# Antibody Fv variants against the bacterial UPF0235 protein DMD35_15285

This site on the bacterial UPF0235 protein DMD35_15285 posed a mixed chemical problem. Isoleucine, leucine and alanine side chains shared the surface with aspartates, exposed backbone and loops rich in arginine. A binder had to cover the nonpolar parts while supplying partners for the charged and polar groups it took out of water.

Target sequence: MRVDVKGTVVRVAVHVQPRASRSEIIGQHGAALKVRLQAPPVEGAANEALVRLLADSLGVPQRSVRVVAGAISRSKMVEVEGTTEDAVRALALPRNVTRRRSDG

Starting Fv: VH: EVQLVQSGAEVKKPGSSVKVSCKASGYTFINFNIHWVRQAPGQGLEWIGEIDPGDGKTNYNQKFKDRATLTVDKSTSTAYMELSSLRSEDTAVYYCARELGLAGPIVAFLIWGQGTLVTVSS VL: DIQMTQSPSSVSASVGDRVTITCKASQGVGNALAWYQQKPGKSPKLLIYAAGVLQSGVPSRFSDSGSGTDFTLTISSLQPEDFATYFCQQNQPLPETFGGGTKVEIK

Predicted starting complex, target first:
Amino acid sequence: MRVDVKGTVVRVAVHVQPRASRSEIIGQHGAALKVRLQAPPVEGAANEALVRLLADSLGVPQRSVRVVAGAISRSKMVEVEGTTEDAVRALALPRNVTRRRSDG
Amino acid sequence: EVQLVQSGAEVKKPGSSVKVSCKASGYTFINFNIHWVRQAPGQGLEWIGEIDPGDGKTNYNQKFKDRATLTVDKSTSTAYMELSSLRSEDTAVYYCARELGLAGPIVAFLIWGQGTLVTVSS
Amino acid sequence: DIQMTQSPSSVSASVGDRVTITCKASQGVGNALAWYQQKPGKSPKLLIYAAGVLQSGVPSRFSDSGSGTDFTLTISSLQPEDFATYFCQQNQPLPETFGGGTKVEIK
């Protein structure tokens, strides 16, 4: 996954699936972070949903997250202040959809 | 900004039930699982279970499976934990916590409620 | 269930000291390990997750190492605000389990 440090910000490529039932980070798509967004396919709505999802997931203020390229594209570039390269890379770790239950 | 605000302290008799609320604000409630954890006085942390607010699916620690019930109300962005058949050893601070939004199996609790003291005594 | 054995149970230290806390899982947990700090009367605070990822806003004097079964939290130079109890947590498989805690207190 491509993650760059640019001065005081971390930059990451993002691939967006719009019109989902909820917003979630689902893994990696090529060099990009893959996300589903609960947003209509209208200008600005997907970007706002993406900013909110990443801020909530990283524990940073929404103002620390901005879309810097691909505003009308599914392929976007996002900058985040107040985080680390490692924290951003960890977002793409594979989701375990099955958990083993132990006997009581 | 992002907060989990829990209901107030409760004093209960053995054999009764308690229902603790956890109201979420500042984020999209259905996007992240809510976990419940307790801490007896002077003790470590014990995981009770989790709930997916999107579909209501739960996972319980087997220790609590017969007594704990986790629910959500999406319209109020509120999670609930009910613990029945209370005993003195259930005296603890009960926390709700929101997980990080990681894609993988790695779960960590980023946002915690302030805790709710439940005291069980006769 | 995976038992998390945390040691020491307490440590007396001075400002500026290097403090090391260990956490051992009874079975391998990969990198599914987190560390929390808790001060009296407060909720736990996430420090480190995924066995090495520092949470946003946590000072760089906190680090961890290890994988599988043996994990270590290190505070490279203890500060006055670091006197607290520290817990490890494994989160795969279920149920999630915590270490018993390590109280770091003033010598």
């Amino acid at each position: 996954m491509r993650v760059d440090v640019k001065g005081t910000v971390v930059r990451v490529a993002v691939h967006v699936q719009p019109r989902a039932s909820r917003s979630e980070i689902i893994g990696q798509h090529g060099a990009a972070l893959k996300v589903r967004l609960q947003a209509p396919p209208v200008e600005g709505a997907a970007n706002e949903a993406l900013v909110r999802l990443l801020a909530d997931s990283l524990g940073v203020p929404q103002r620390s997250v901005r879309v810097v390229a691909g505003a009308i594209s599914r392929s976007k570039m996002v900058e985040v202040e107040g985080t680390t390269e490692d924290a951003v890379r960890a977002l793409a770790l594979p989701r375990n959809v099955t958990r083993r239950r132990s006997d009581g | 900004e992002v907060q989990l605000v829990q209901s107030g302290a409760e004093v209960k008799k053995p054999g009764s039930s308690v229902k603790v609320s956890c109201k979420a604000s500042g984020y999209t409630f259905i996007n992240f699982n809510i976990h419940w954890v307790r801490q007896a006085p002077g003790q470590g942390l014990e995981w009770i279970g989790e709930i997916d607010p999107g579909d209501g699916k739960t996972n319980y620690n087997q220790k609590f499976k017969d007594r704990a019930t986790l629910t959500v109300d999406k319209s109020t962005s509120t999670a609930y934990m009910e613990l029945s058949s209370l005993r003195s050893e259930d005296t603890a601070v009960y926390y709700c916590a929101r997980e990080l939004g990681l894609a993988g199996p790695i779960v960590a609790f980023l946002i915690w409620g302030q805790g709710t003291l439940v005291t069980v005594s006769s | 269930d995976i038992q998390m054995t945390q040691s020491p149970s307490s440590v007396s230290a001075s400002v500026g000291d290097r403090v090391t806390i260990t956490c051992k899982a009874s079975q391998g947990v990969g990198n599914a390990l987190a560390w929390y700090q808790q001060k009296p009367g407060k909720s736990p605070k996430l420090l480190i997750y995924a066995a090495g990822v520092l949470q946003s806003g946590v000072p760089s004097r906190f680090s961890d190492s290890g994988s599988g079964t043996d994990f270590t939290l290190t505070i490279s130079s203890l500060q006055p605000e670091d006197f607290a109890t520290y817990f490890c947590q494994q989160n795969q498989p279920l149920p999630e389990t915590f270490g018993g805690g390590t109280k770091v207190e003033i010598k």

Residues were numbered sequentially along each chain, without an antibody numbering scheme. All structures were predictions, and the changes in binding were computed from them rather than measured. Each round was built on and compared with the best design so far, called the reference.

Round 1. Heavy-chain Glu50→Asp/Ala103→Glu was predicted to diminish binding greatly. In the reference, heavy-chain Glu50 formed a salt bridge with target Arg99, while Ala103 lay against target Ile25, Ile26 and Ala92 and shared a backbone hydrogen bond with Leu91. The variant could not be placed reliably on the target. A shorter acid may have fallen short of the arginine, and a charge among nonpolar side chains was probably costly, but the effects could not be separated.

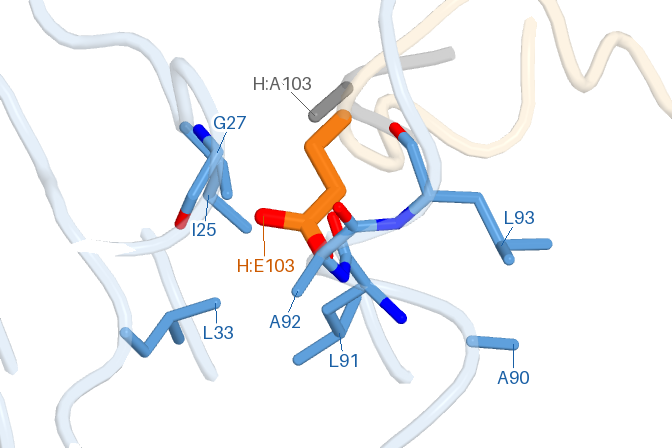
Heavy-chain Ala103→Glu is overlaid on the earlier pose near target Ile25, Leu91 and Ala92, with the old side chain gray, the new one orange and target residues blue. Dashes in these pictures mark polar contacts in a single prediction; only those that persist from model to model count as bonds in the text.

Round 2. With heavy-chain Pro105→Gly, the modelled interface improved, and the variant became the reference. This CDR-H3 proline had only grazed target Pro94 and Asn96, and glycine made similarly faint contact with Arg95 and Arg99. Elsewhere, heavy-chain Asn33 gained a hydrogen bond to target Arg22. Proline restricts the backbone, so its removal may have let the loop and its neighbours settle more favorably.

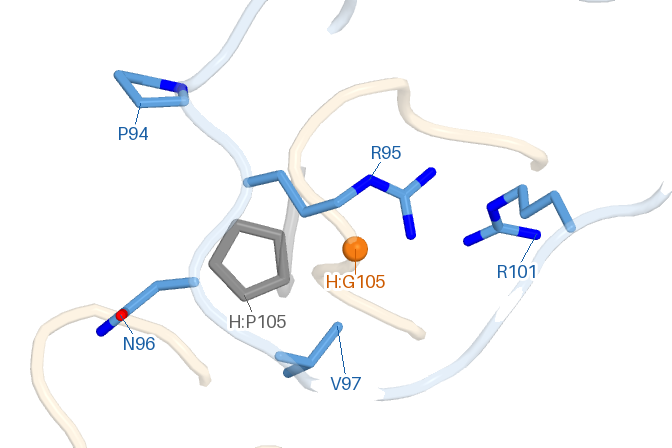
Heavy-chain Pro105→Gly is shown with target Pro94, Arg95 and Asn96.

Round 3. Predicted affinity was higher with heavy-chain Leu100→Met, which was carried forward. Leucine at this CDR-H3 position had scarcely reached target Ser57, whereas methionine hydrogen-bonded to it through its own backbone. The benefit was therefore probably indirect, with a flexible, unbranched side chain allowing the main chain to approach the target helix.

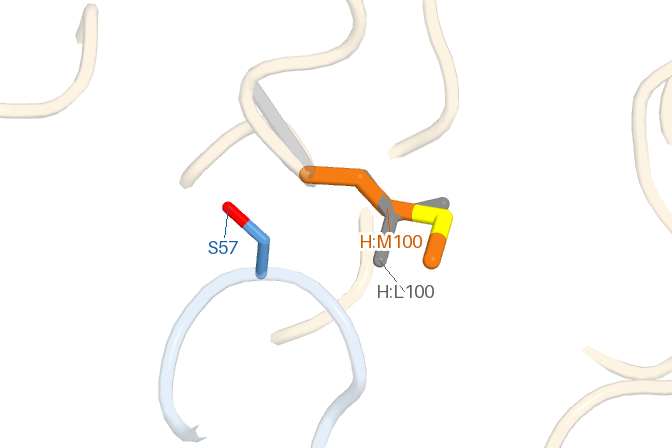
Heavy-chain Leu100→Met is shown beside target Ser57.

Round 4. Heavy-chain Gly104→Phe had a strongly negative predicted effect. The glycine, in the middle of CDR-H3, had skimmed the target loop from Leu93 to Asn96. Phenylalanine rested against target Gly27 and Leu93, so the contacts alone did not explain the loss. The ring may have crowded the site, or the turn may have needed backbone angles that glycine adopts most easily.

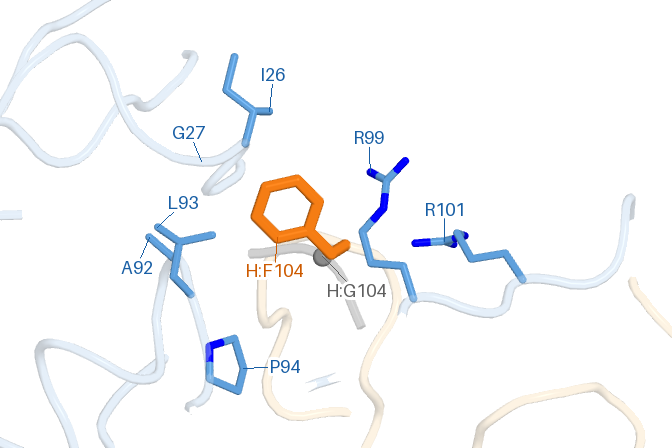
Heavy-chain Gly104→Phe appears with target Ile26, Gly27 and Leu93.

Round 5. The modelled interface deteriorated sharply with heavy-chain Met100→Leu/Ala103→Leu. In the reference, Met100 had its backbone bond to target Ser57, and Ala103 met target Ile25 and Ile26 while bonding to the backbone of Leu91. No dependable pose emerged for the variant. Reversing round 3 presumably contributed, and leucine may have been too bulky at position 103, although it was not tested there alone.

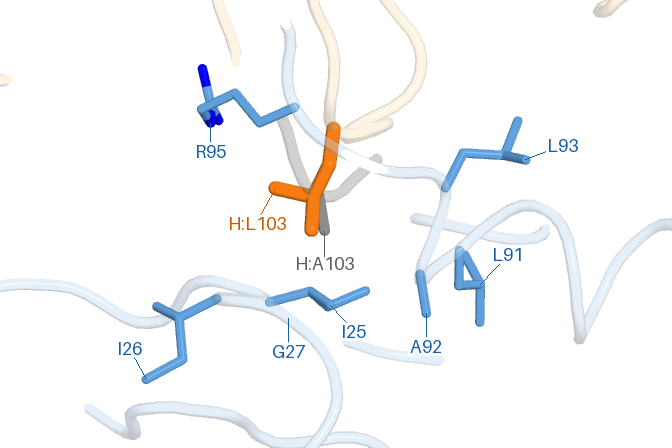
Heavy-chain Ala103→Leu is drawn with target Ile25, Ile26 and Leu91.

Round 6. Heavy-chain Met100→Tyr/Gly104→Tyr gave much lower predicted affinity. These CDR-H3 positions had provided the backbone bond to target Ser57 and a light touch along Leu93 to Asn96. The new complex was too uncertain for its contacts to be read. Trouble with a ring at position 104 would agree with round 4, but either tyrosine could have been responsible.

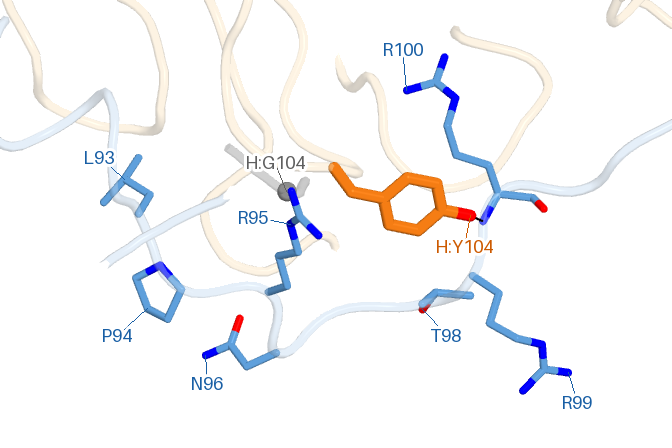
Heavy-chain Gly104→Tyr is shown along target Leu93, Pro94, Arg95 and Asn96.

Round 7. Heavy-chain Ala103→Val was predicted to diminish binding severely. Valine still contacted target Ile25 and Ile26, but the backbone hydrogen bond with Leu91 disappeared. So did the bonds from heavy-chain Asn33 to target Arg22 and from heavy-chain Met100 to target Ser57. Even a modest increase in nonpolar bulk seemed enough to disturb polar contacts elsewhere.

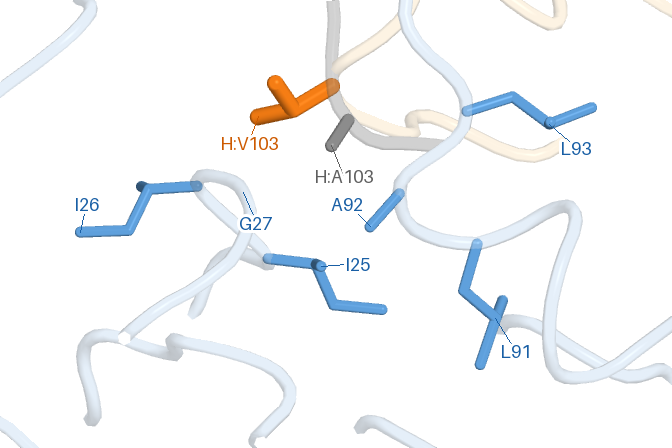
Heavy-chain Ala103→Val appears beside target Ile25, Ile26 and Leu91.

Round 8. For heavy-chain Ile30→Asp/light-chain Val53→Ser, the predicted effect was large and negative. Ile30 in CDR-H1 had leaned on target Arg22, and Val53 in CDR-L2 on the target helix at Asp86 and Ala87. The variant had no trustworthy placement. Both substitutions exchanged nonpolar packing surface for polar groups, a plausible cost that could not be assigned to either one.

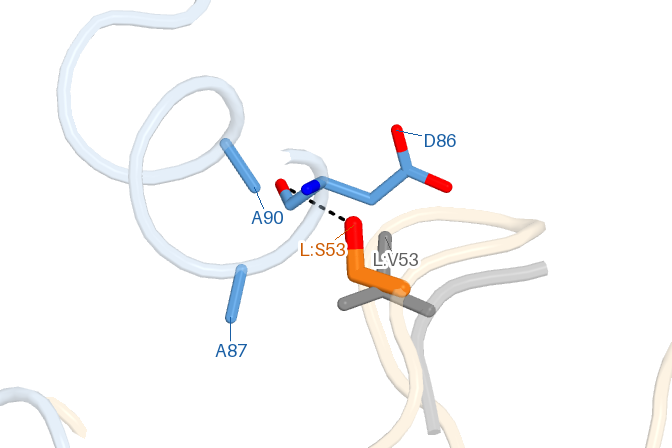
Light-chain Val53→Ser is shown with target Asp86, Ala87 and Ala90.

Round 9. Predicted affinity was far lower after light-chain Ser56→Asp. This CDR-L2 serine had hydrogen-bonded to the backbone of target Gly82, and the position of the aspartate variant remained uncertain. A hydroxyl can donate a hydrogen bond, whereas a carboxylate cannot and is costlier to remove from water. Either difference may have mattered here.

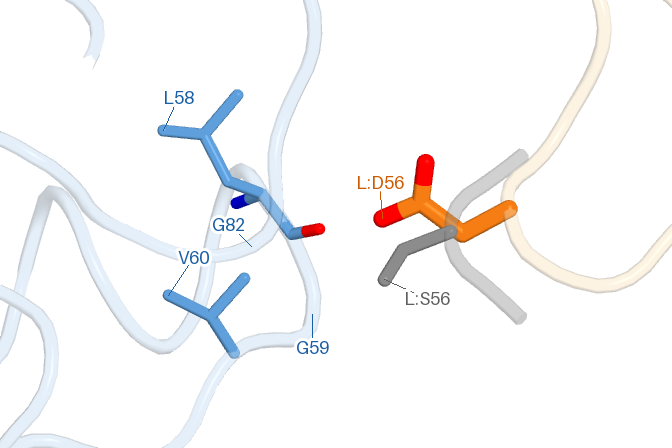
Light-chain Ser56→Asp is drawn near target Leu58, Gly59 and Gly82.

Round 10. With heavy-chain Ala103→Val/light-chain Leu94→Tyr, the modelled interface deteriorated greatly. This time valine kept the backbone bond with target Leu91 and touched Gly27 and Ala92 as well as Ile25 and Ile26. In CDR-L3, leucine had rested on target Arg99, while tyrosine only brushed Thr98. Heavy-chain Asn31 gained a backbone bond to target Arg101, but heavy-chain Asn33 and Met100 again lost their bonds to target Arg22 and Ser57. Both valine variants shared those losses, suggesting that the difficulty extended beyond the local bond to Leu91.

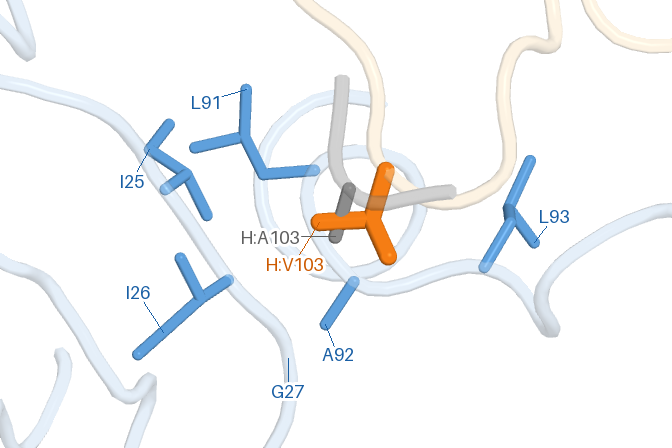
Heavy-chain Ala103→Val is shown with target Ile25, Ile26, Gly27, Leu91 and Ala92.

Round 11. Light-chain Gln92→Glu was predicted to diminish binding. The CDR-L3 glutamine had both packed against target Asn96 and hydrogen-bonded to it, and glutamate kept only the packing. Since the side chains are nearly the same shape, the loss of the amide donor or the added charge was the likely cause.

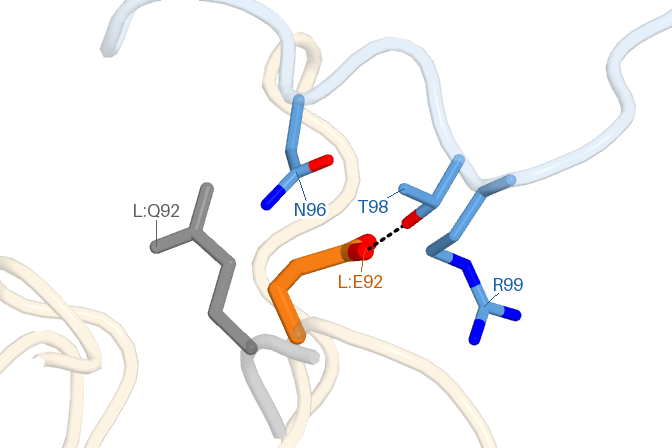
Light-chain Gln92→Glu appears with target Asn96, Thr98 and Arg99.

Round 12. Heavy-chain Gly104→Ala lowered predicted affinity. Alanine replaced the glancing contacts of glycine with packing against target Leu93, while heavy-chain Asn33 lost its bond to target Arg22. The penalty was smaller than for phenylalanine, consistent with a position where even a methyl group interfered and a ring interfered more.

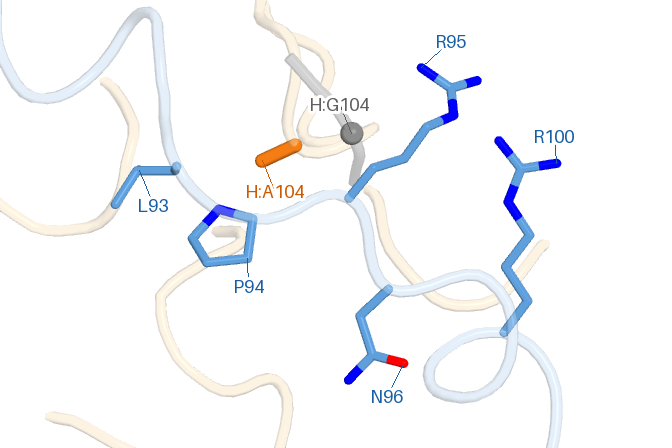
Heavy-chain Gly104→Ala is drawn beside target Leu93, Pro94, Arg95 and Asn96.

Round 13. Light-chain Asn91→Ser/Glu96→Leu was predicted to boost binding, and both substitutions entered the reference. In CDR-L3, the backbone of Asn91 had hydrogen-bonded to target Asn96 and Arg99, and Glu96 had formed a salt bridge with Arg99. Neither new residue touched the target consistently, so their contacts did not account for the gain. Heavy-chain Glu50 and Glu99 paired with target Arg99 in the resulting design, which perhaps made the light-chain acid dispensable. Neither substitution was tested alone.

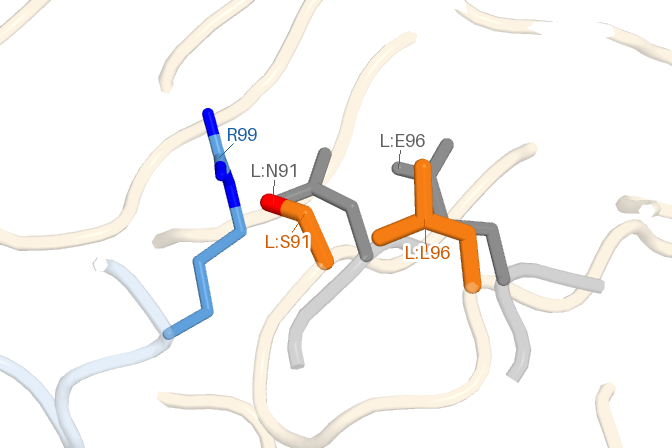
Light-chain Asn91→Ser/Glu96→Leu is shown with target Arg99.

Round 14. The predicted effect of light-chain Val53→Tyr was strongly negative. Valine had covered target Asp86 and Ala87, whereas tyrosine met Asp86, Ala90 and Leu93, and the Fv moved. New contacts linked heavy-chain Thr28 to target Asp56, heavy-chain Asp52 to target Arg22, and light-chain Tyr49 to target Ala90. However, heavy-chain Ile30 lost its packing and backbone bond with target Arg22, and heavy-chain Met100 lost its bond to target Ser57. Accommodating the ring apparently cost more than the new contacts returned.

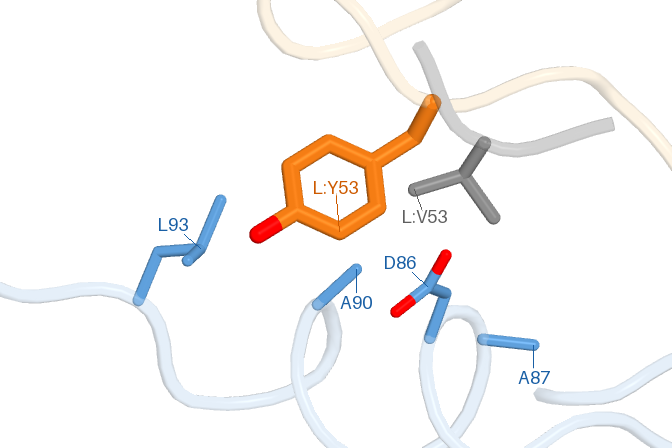
Light-chain Val53→Tyr appears with target Asp86, Ala87, Ala90 and Leu93.

Round 15. Light-chain Leu94→Glu left predicted affinity essentially unchanged and was not kept. Leucine had lain against target Arg99, but glutamate found no lasting partner despite the nearby arginines. Heavy-chain Val107 also lost contact with target Arg99, while light-chain Gln55 gained a hydrogen bond to the backbone of target Leu58. These changes may have offset one another.

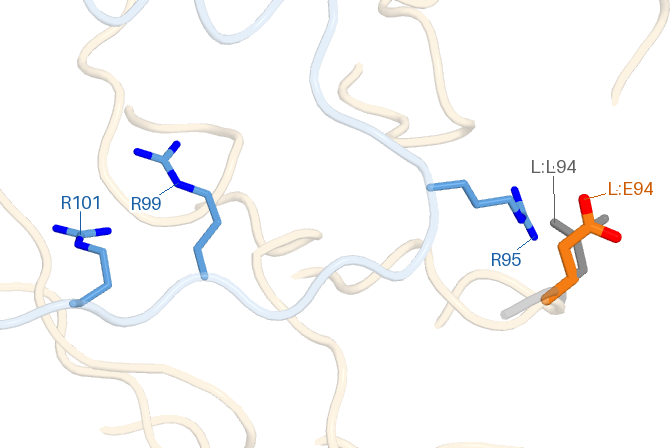
Light-chain Leu94→Glu is drawn with target Arg95, Arg99 and Arg101.

Round 16. The predicted effect of heavy-chain Glu99→Asp was about neutral, and the reference was retained. The CDR-H3 glutamate had formed a salt bridge with target Arg99, whereas the shorter aspartate made no persistent contact. The Fv shifted, and heavy-chain Val107 came away from the same arginine. The contacts did not reveal why this cost so little, although heavy-chain Glu50 may have sufficed as a charge partner.

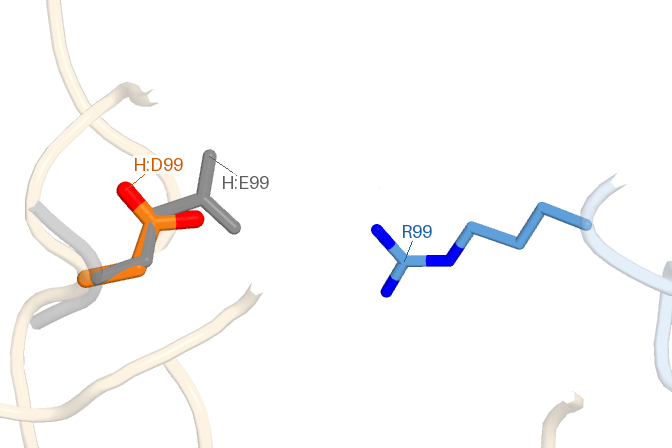
Heavy-chain Glu99→Asp is shown beside target Arg99.

The best design was the reference established in round 13, carrying heavy-chain Leu100→Met/Pro105→Gly and light-chain Asn91→Ser/Glu96→Leu. Its predicted affinity was much higher than that of the starting Fv, and its interface was modelled with confidence.

Final Fv: VH: EVQLVQSGAEVKKPGSSVKVSCKASGYTFINFNIHWVRQAPGQGLEWIGEIDPGDGKTNYNQKFKDRATLTVDKSTSTAYMELSSLRSEDTAVYYCAREMGLAGGIVAFLIWGQGTLVTVSS VL: DIQMTQSPSSVSASVGDRVTITCKASQGVGNALAWYQQKPGKSPKLLIYAAGVLQSGVPSRFSDSGSGTDFTLTISSLQPEDFATYFCQQSQPLPLTFGGGTKVEIK

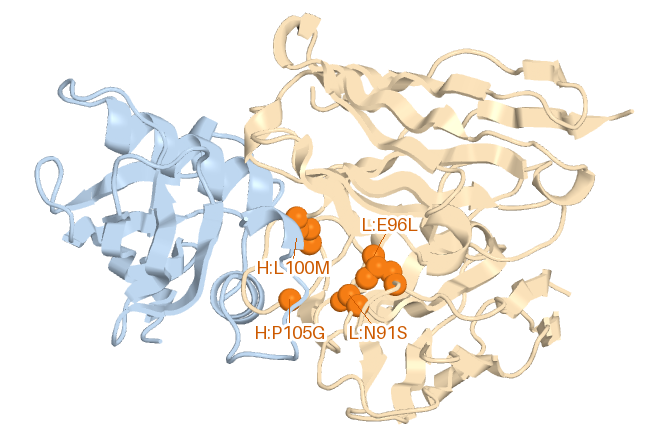
The whole final complex is shown with the target pale blue, the binder pale orange and the side chains that differ from the start as orange spheres.

Overall, the predictions favored a close-fitting CDR-H3 with small residues at its centre. Heavy-chain Ala103 met target Ile25 and Ile26 and bonded to the backbone of Leu91, flanked by nonpolar heavy-chain Leu102 and Ile106 on target Leu91 and Leu93. Glycine was preferred at heavy-chain positions 104 and 105, and methionine at 100, where the backbone reached target Ser57.

Around that centre, the favored design engaged target Arg22 through heavy-chain Ile30, Asn31, Asn33 and Asp52, combining packing, hydrogen bonds and an opposite charge. Target Arg99 had heavy-chain Glu50 and Glu99 as partners, although the latter bridge appeared expendable. On the light chain, the predictions favored compact, nonpolar Val53, uncharged polar Ser56 and Gln92, and Ser91 together with Leu96.

The predictions argued against enlarging heavy-chain positions 103 and 104 or placing a ring at light-chain position 53, even where this added contacts. They also gave no support to adding acids merely because the target was rich in arginine: no variant with an acid at a new position improved the modelled interface.